A serine on a β-strand, flanked in sequence by a histidine and a lysine, marks the site examined here on an archaeal cupin type-2 domain-containing protein. The site spans strands, loops and a helix, and the binder was a nanobody, numbered sequentially along its chain. All structures and changes in binding described below were computed, and none was measured.

Target sequence: MKLTEIHKDKRGEILSVTGLKKFEEITIFTTKATYARGGCIHKKNSEHLCVVEGKINYVYEVYQHSKILKAGQSITISPNTPHYFIALEDSVVLEWGATAKEKKEKYLKFREIVEKINEKNKS

Starting nanobody: EVQLVESGGGLVQAGGSLRLSCAASGSISRIHDVGWYRQAPGKQRVVVASINSSGEIDYSNSVKGRFTISRDNAKNTVYLQMNSLKPEDTAVYYCWLILRNVGLYWGQGTQVTVSS

A model of the two together, with the target as the first chain:
Amino acid sequence: MKLTEIHKDKRGEILSVTGLKKFEEITIFTTKATYARGGCIHKKNSEHLCVVEGKINYVYEVYQHSKILKAGQSITISPNTPHYFIALEDSVVLEWGATAKEKKEKYLKFREIVEKINEKNKS
Amino acid sequence: EVQLVESGGGLVQAGGSLRLSCAASGSISRIHDVGWYRQAPGKQRVVVASINSSGEIDYSNSVKGRFTISRDNAKNTVYLQMNSLKPEDTAVYYCWLILRNVGLYWGQGTQVTVSS
């Protein structure tokens, strides 16, 4: 089992855990309050998300369903379900199900929302 | 083309109350999520209150029990009732909303200053 930092920016860090028997990767997101992450879609695998610390508003599906998730709560989404989240507090979130080899695709409507949220936070 | 206008900010003594309003105008399709965040100079932004598309209401721990978010769908207006105000509540308060399949919109902000 190996932990690797794969990204770091003003929002926090993204870490990858590999070598697990039942799935190839866990991604750990740290996200400061008011920032957003995601805006992607997975074509092949279900994705699982669990909030370890903090609180997020998780937005999914083309109709933009929302669900508030706090520490200890999780959600599973089917393939072809676009999603993103906004951190309501400084948060630590685990995400898994998609493999490290599966290419994540952007879902433009949600990518634009995520980018607008994060751009507003810079000013 | 949605515009948001905040009002109701101002100067108030500690222990006082203010009611913020955020009126949405323009071509409004379907509002999914609404909320308020605040930012003081040199400090991080804090989401103080929100109502999501499922009707779930969330408050930050720092304002829970003191602030109340509400909305009036007939007037396309979101409110933040702020009671028992403290100097640490001093900030610019922004409303925001997410429209179905359109995007995120922000207000211009209204200053709240709480003196001791």
């Amino acid at each position: 089992m190996k932990l690797t930092e794969i990204h770091k920016d003003k929002r926090g860090e993204i870490l990858s855990v590999t070598g697990l028997k039942k799935f190839e990767e866990i991604t750990i997101f740290t996200t400061k309050a008011t920032y957003a992450r995601g805006g992607c879609i997975h074509k092949k695998n279900s994705e699982h998300l669990c909030v370890v610390e903090g609180k997020i508003n998780y937005v999914y599906e083309v109709y933009q369903h929302s669900k508030i998730l706090k520490a200890g709560q999780s959600i599973t989404i089917s393939p072809n379900t676009p999603h993103y989240f906004i951190a309501l507090e400084d948060s630590v979130v685990l995400e898994w199900g998609a493999t490290a080899k599966e290419k994540k695709e952007k879902y433009l409507k949600f990518r634009e929302i995520v980018e607008k949220i994060n751009e507003k936070n810079k000013s | 083309e949605v515009q948001l206008v905040e009002s109701g900010g101002g100067l108030v003594q500690a222990g006082g109350s203010l009611r913020l309003s955020c009126a949405a105008s323009g071509s409004i399709s379907r509002i999914h999520d609404v909320g308020w965040y605040r930012q003081a100079p040199g400090k991080q932004r804090v989401v103080v209150a929100s109502i999501n598309s499922s009707g779930e209401i969330d408050y930050s721990n720092s304002v829970k029990g003191r602030f109340t978010i509400s909305r009036d769908n007939a007037k396309n207006t979101v409110y933040l009732q702020m009671n028992s105000l403290k100097p640490e509540d001093t900030a610019v308060y922004y409303c925001w909303l997410i429209l179905r399949n359109v995007g995120l919109y922000w207000g211009q902000g209204t200053q709240v200053t709480v003196s001791s």

In the starting model, the binder's CDR2 lay along target S66 and I68, with binder D58 salt-bridged to target K55. Binder L104 and W106 rested on the helix at target I117. Each mutant was made from, and compared with, the current lead, initially this design.

Following Y59G+L104D, the nanobody was predicted to bind more weakly, and the lead was unchanged. Binder Y59 had only grazed target K55, while L104 had packed against target I117. A carboxylate would suit that hydrocarbon poorly, and glycine may have loosened the binder's strand, but no reliable pose emerged to distinguish these explanations.

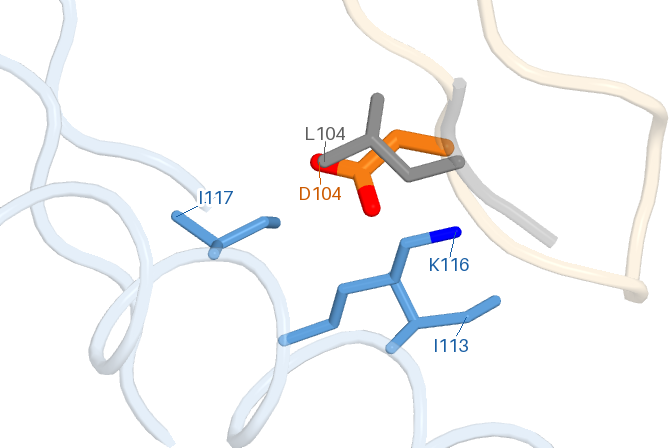
L104D laid onto the earlier pose near target I113, K116 and I117, with the old side chain gray, the new one orange and target residues blue. The close-ups each come from a single predicted structure, whose polar contacts are dashed; the text follows the consensus of the predictions, so the two can differ.

When N101D was tried, modelled binding rose, and this mutant became the lead. The CDR3 asparagine had merely brushed target Q64 and K109, whereas aspartate formed a salt bridge with K109. Adding a complementary charge without adding bulk plausibly explained the gain.

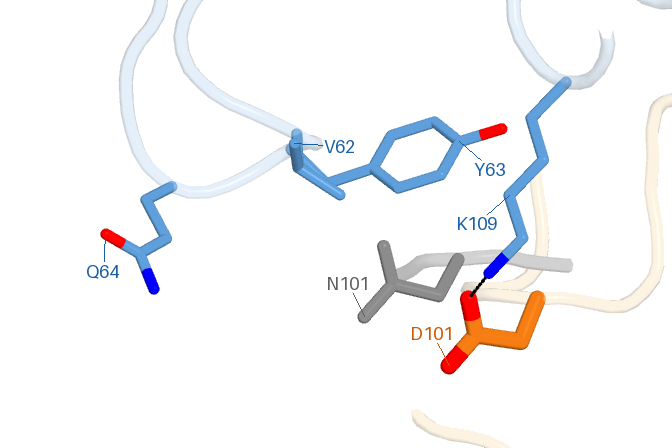
N101D with target V62, Y63, Q64 and K109.

Against the new lead, N52S+D58Y+L104W was predicted to be worse and was dropped. Binder S52 lacked the asparagine's hydrogen bonds to target N57 and S66. Binder Y58 traded the salt bridge with target K55 for a hydrogen bond to target E89, and W104 packed on target I117 but no longer on K116. The lost polar pairings were likely, though unseparated, causes.

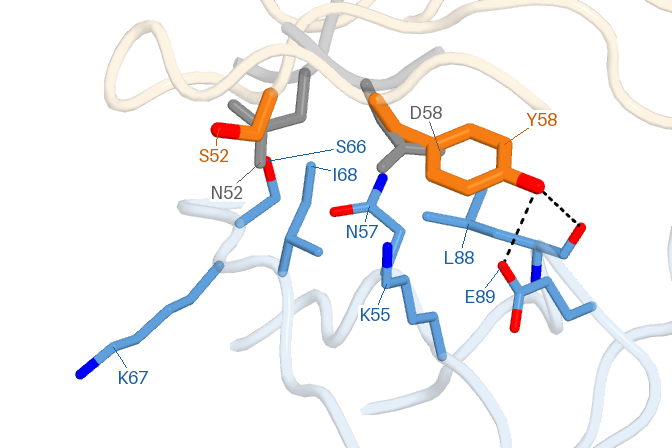
D58Y and N52S with target K55, N57, S66, I68, L88 and E89.

Computed binding strength for H32L seemed level with the current lead, which was retained. The CDR1 histidine had lightly touched target V59, Y63 and Q64. Leucine packed against Q64, apparently a roughly even exchange.

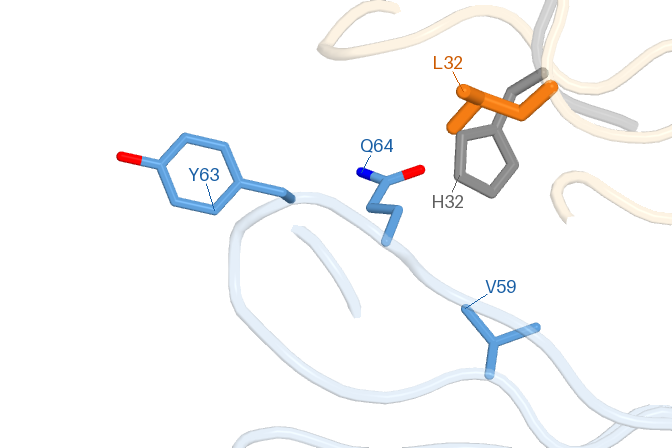
H32L with target V59, Y63 and Q64.

With D33S+S50R+S53K, the nanobody was expected to bind far more weakly, and the lead stood. Binder D33 and S50 had made only marginal contact, but S53 had hydrogen-bonded to target S66. No dependable pose was obtained. Long cationic side chains may have been too bulky here, or unwelcome on a lysine-bearing surface.

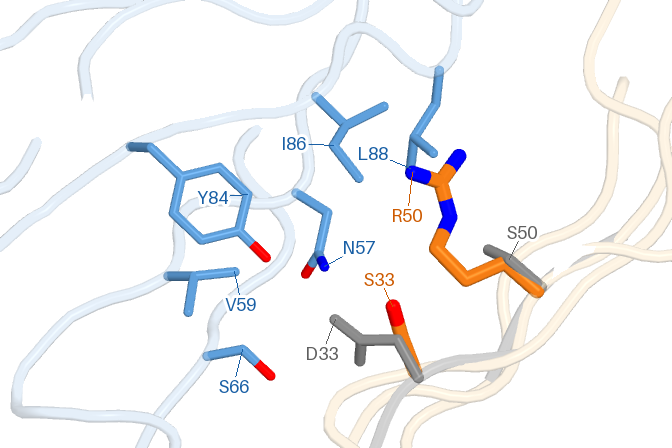
S50R and D33S laid onto the earlier pose near target N57, S66, Y84, I86 and L88.

V102S+L104A raised predicted binding and was carried forward. Binder position 102 lost its faint contact with target K116, and A104 only skimmed target K116 and I117, where leucine had packed. Meanwhile, binder W106 gained packing on I117 and binder R45 on target T34. A smaller side chain may have let the framework settle closer, although neither mutation was tested alone.

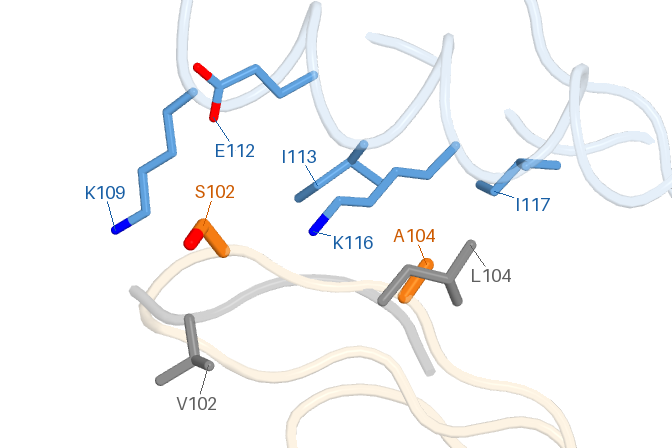
L104A and V102S with target K109, E112, I113, K116 and I117.

Relative to this lead, S54G+S102V was computed to be worse and was set aside. Binder G54 lacked the serine's hydrogen bonds to target S66, while position 102 made no steady contact as either residue. Glycine's flexibility may have unsettled CDR2, but the return to valine could also have contributed.

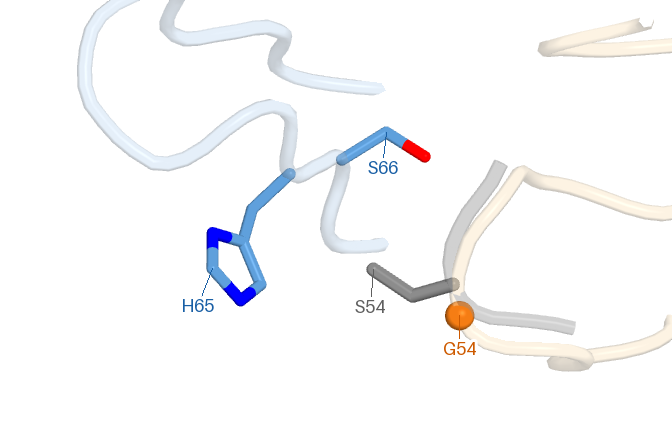
S54G with target H65 and S66.

For N52L+R100H, predicted binding fell far below that of the lead, which was kept. Binder L52 packed against target N57 and S66 through I68 but could not hydrogen-bond as asparagine had, and neighbouring binder S54 and E56 lost bonds to the target backbone. Binder H100 kept its backbone hydrogen bonds but lost packing on target Q64. Extra hydrophobic contact apparently did not replace the polar network.

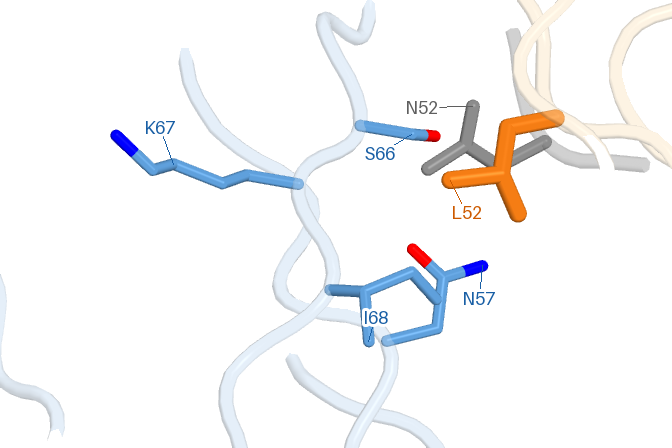
N52L with target N57, S66, K67 and I68.

After E56D+L99I, the modelled nanobody bound more weakly, leaving the lead in place. Binder D56 still packed on target I68 but lost the hydrogen bond to its backbone, probably because aspartate is a methylene shorter than glutamate. Binder position 99 gave up only a glancing contact with target Q64.

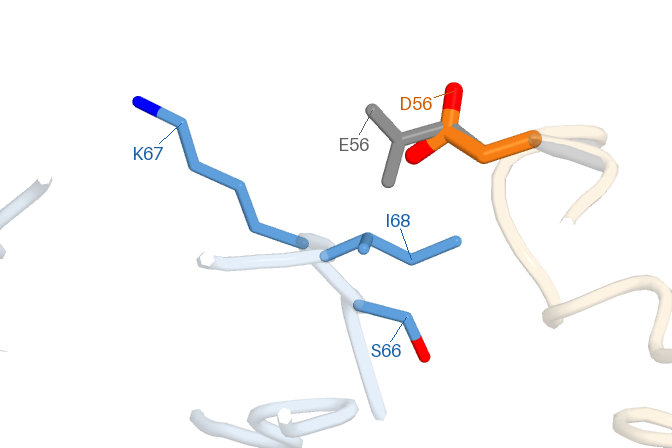
E56D with target S66, K67 and I68.

Introducing N52H+I98M sharply lowered predicted binding, and the pair was discarded. Binder N52 had hydrogen-bonded to target N57 and S66, and I98 had packed on target I113. The mutant had no trustworthy pose, so it could only be inferred that histidine's ring, though polar, fitted the asparagine's place poorly, or that methionine disturbed the helix contact.

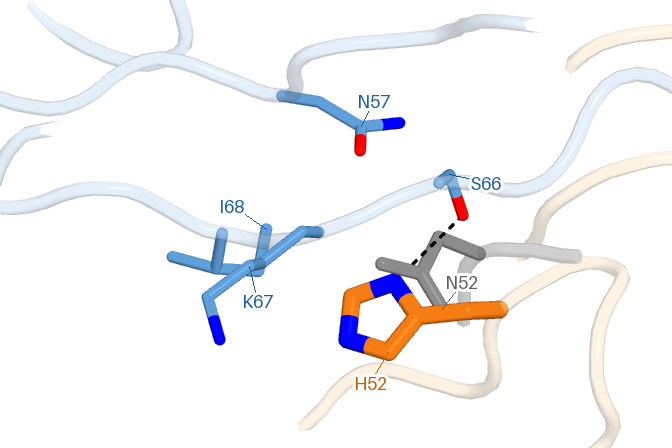
N52H with target N57, S66, K67 and I68.

Set against the current lead, S54Q+E56G was predicted to be much worse and went no further. The original binder residues had hydrogen-bonded to the backbone of target S66 and I68, respectively. No pose could be assigned with confidence, but glycine necessarily removed the side chain reaching I68, and glutamine may have crowded the turn.

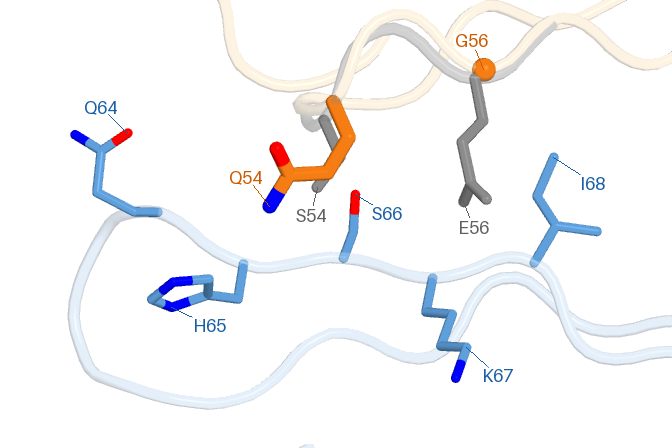
S54Q and E56G with target Q64, H65, S66, K67 and I68.

Expected binding strength for D58E+I98L+D101T was far lower, and the lead remained. Binder D58 had paired with target K55, I98 had packed on target I113, and D101 by now only grazed target K109. The pose became uncertain even though position 58 kept its charge and position 98 its hydrophobicity, hinting that length and branching mattered.

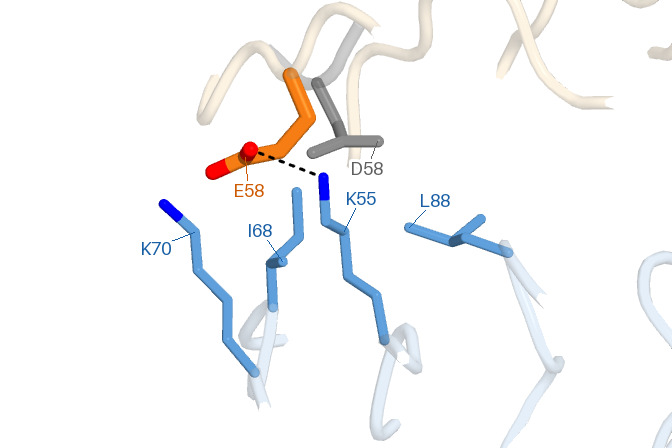
D58E with target K55, I68, K70 and L88.

Following N52M+E56W+D58V, the nanobody was predicted to bind much more weakly, and the mutant was abandoned. Hydrophobic side chains replaced the binder's polar partners for target N57, S66, K55 and the I68 backbone. No convincing pose remained, consistent with this stretch needing hydrogen bonds and charge pairing.

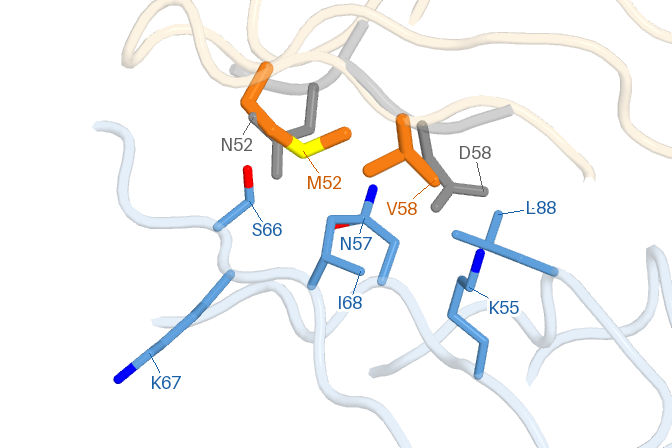
N52M and D58V with target K55, N57, S66, I68 and L88.

With R30N+S54A, modelled binding rose, giving a new lead. Binder N30 packed on target Q64, where arginine had made no steady contact, and binder H32 moved from Q64 to target Y84 and F110. Binder A54 only brushed target S66, so the serine hydroxyl appeared dispensable. The CDR1 rearrangement may have supplied the gain, but neither mutation was isolated.

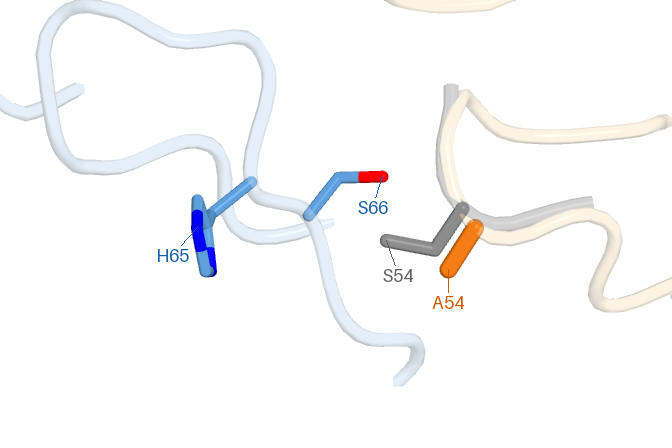
S54A with target H65 and S66.

Compared with that lead, N52L+D58M+Y105W was computed to be far worse and was not kept. The mutations removed the binder side chains bonded to target N57, S66 and K55, and enlarged a residue that scarcely touched target K116. Without a reliable pose, the loss of polar partners was again the likeliest explanation.

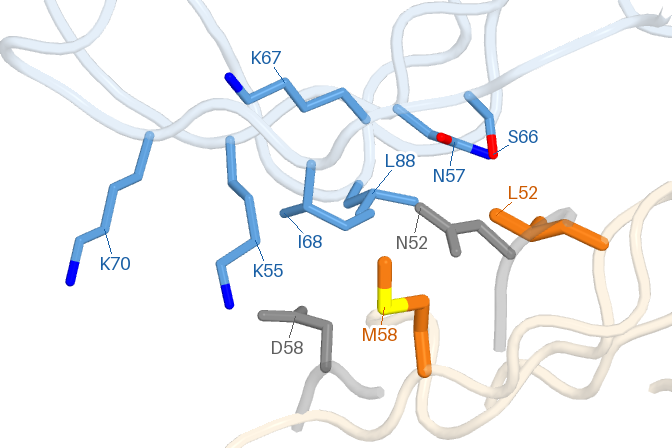
N52L and D58M with target K55, N57, S66, I68, K70 and L88.

Predicted binding for N52S alone was far weaker than for the lead, which stayed. No credible pose was found, and this time the loss could be assigned to binder position 52. Serine is polar but probably too short to span target N57 and S66 as the asparagine amide had.

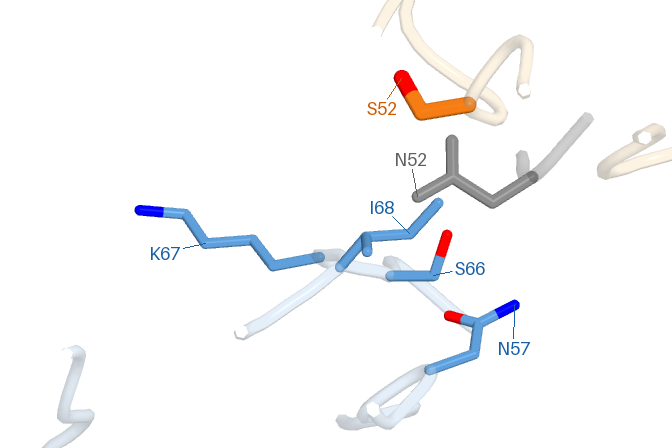
N52S with target N57, S66, K67 and I68.

After H32L+D33F+L99I, the nanobody was predicted to bind more strongly, in a shifted pose, and this mutant took the lead. Binder L32 packed on target Y63, leaving the histidine's contacts with target N57, V59, Y84 and F110. Binder F33 exchanged a hydrogen bond to N57 and packing on target I86 for packing on N57 and target L88, while I99 remained peripheral. Binder Y37 and S53 gained hydrogen bonds to the target backbone as R45 lost contacts. H32L had earlier been neutral and L99I part of a weaker mutant, which pointed to F33 without proving its role.

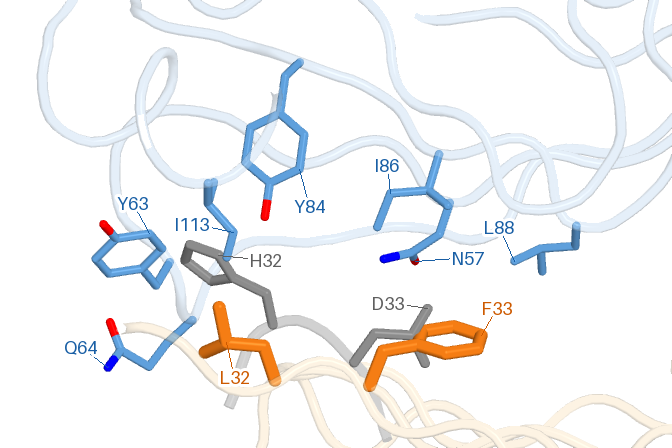
H32L and D33F with target N57, Y63, Q64, Y84, I86 and L88.

When N52S+G103A was tried, computed binding dropped steeply, and the lead was retained. Binder S52 barely reached target N57 and S66, and A103 lost the glycine's light contact with the target helix. The pose shifted, undoing the new backbone bonds of binder Y37 and S53. The outcome agreed with that of N52S alone, although G103A may have contributed.

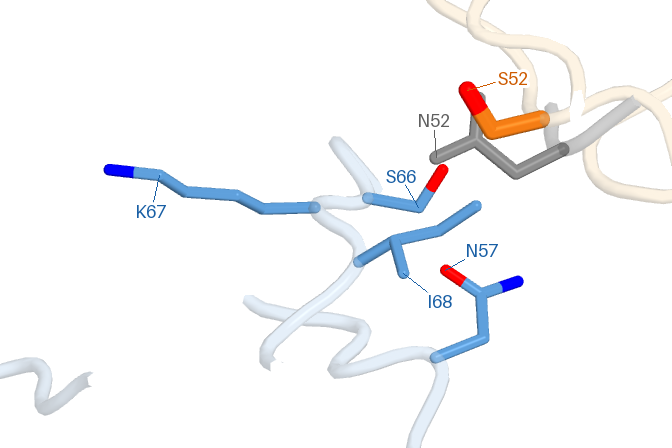
N52S with target N57, S66, K67 and I68.

The best design overall therefore carried R30N+H32L+D33F+S54A+L99I+N101D+V102S+L104A. It was predicted to bind far better than the starting nanobody, with a confidently modelled interface.

Final nanobody: EVQLVESGGGLVQAGGSLRLSCAASGSISNILFVGWYRQAPGKQRVVVASINSAGEIDYSNSVKGRFTISRDNAKNTVYLQMNSLKPEDTAVYYCWLIIRDSGAYWGQGTQVTVSS

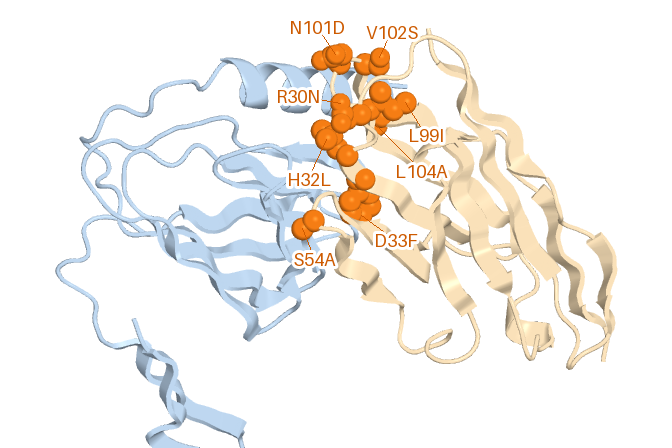
The final complex, with the target pale blue, the binder pale orange and side chains differing from the start shown as orange spheres.

The predictions favored a precisely fitted polar CDR2: asparagine at binder position 52 for target N57 and S66, serine at 53 for S66, glutamate at 56 for the target I68 backbone, and aspartate at 58 for target K55 and K70. Around it they favored hydrophobic packing, with binder L32 on target Y63, F33 on target L88, W96 on target T34 and I86, and I98 on target I113 and I117. Alanine suited binder positions 54 and 104. Aspartate helped at 101, although its salt bridge did not persist in the final model. Replacing N52 was the clearest thing to avoid. Altering E56 or D58, even conservatively, and placing long basic residues at 50 and 53 also appeared unfavorable, though these changes were tested only in combination.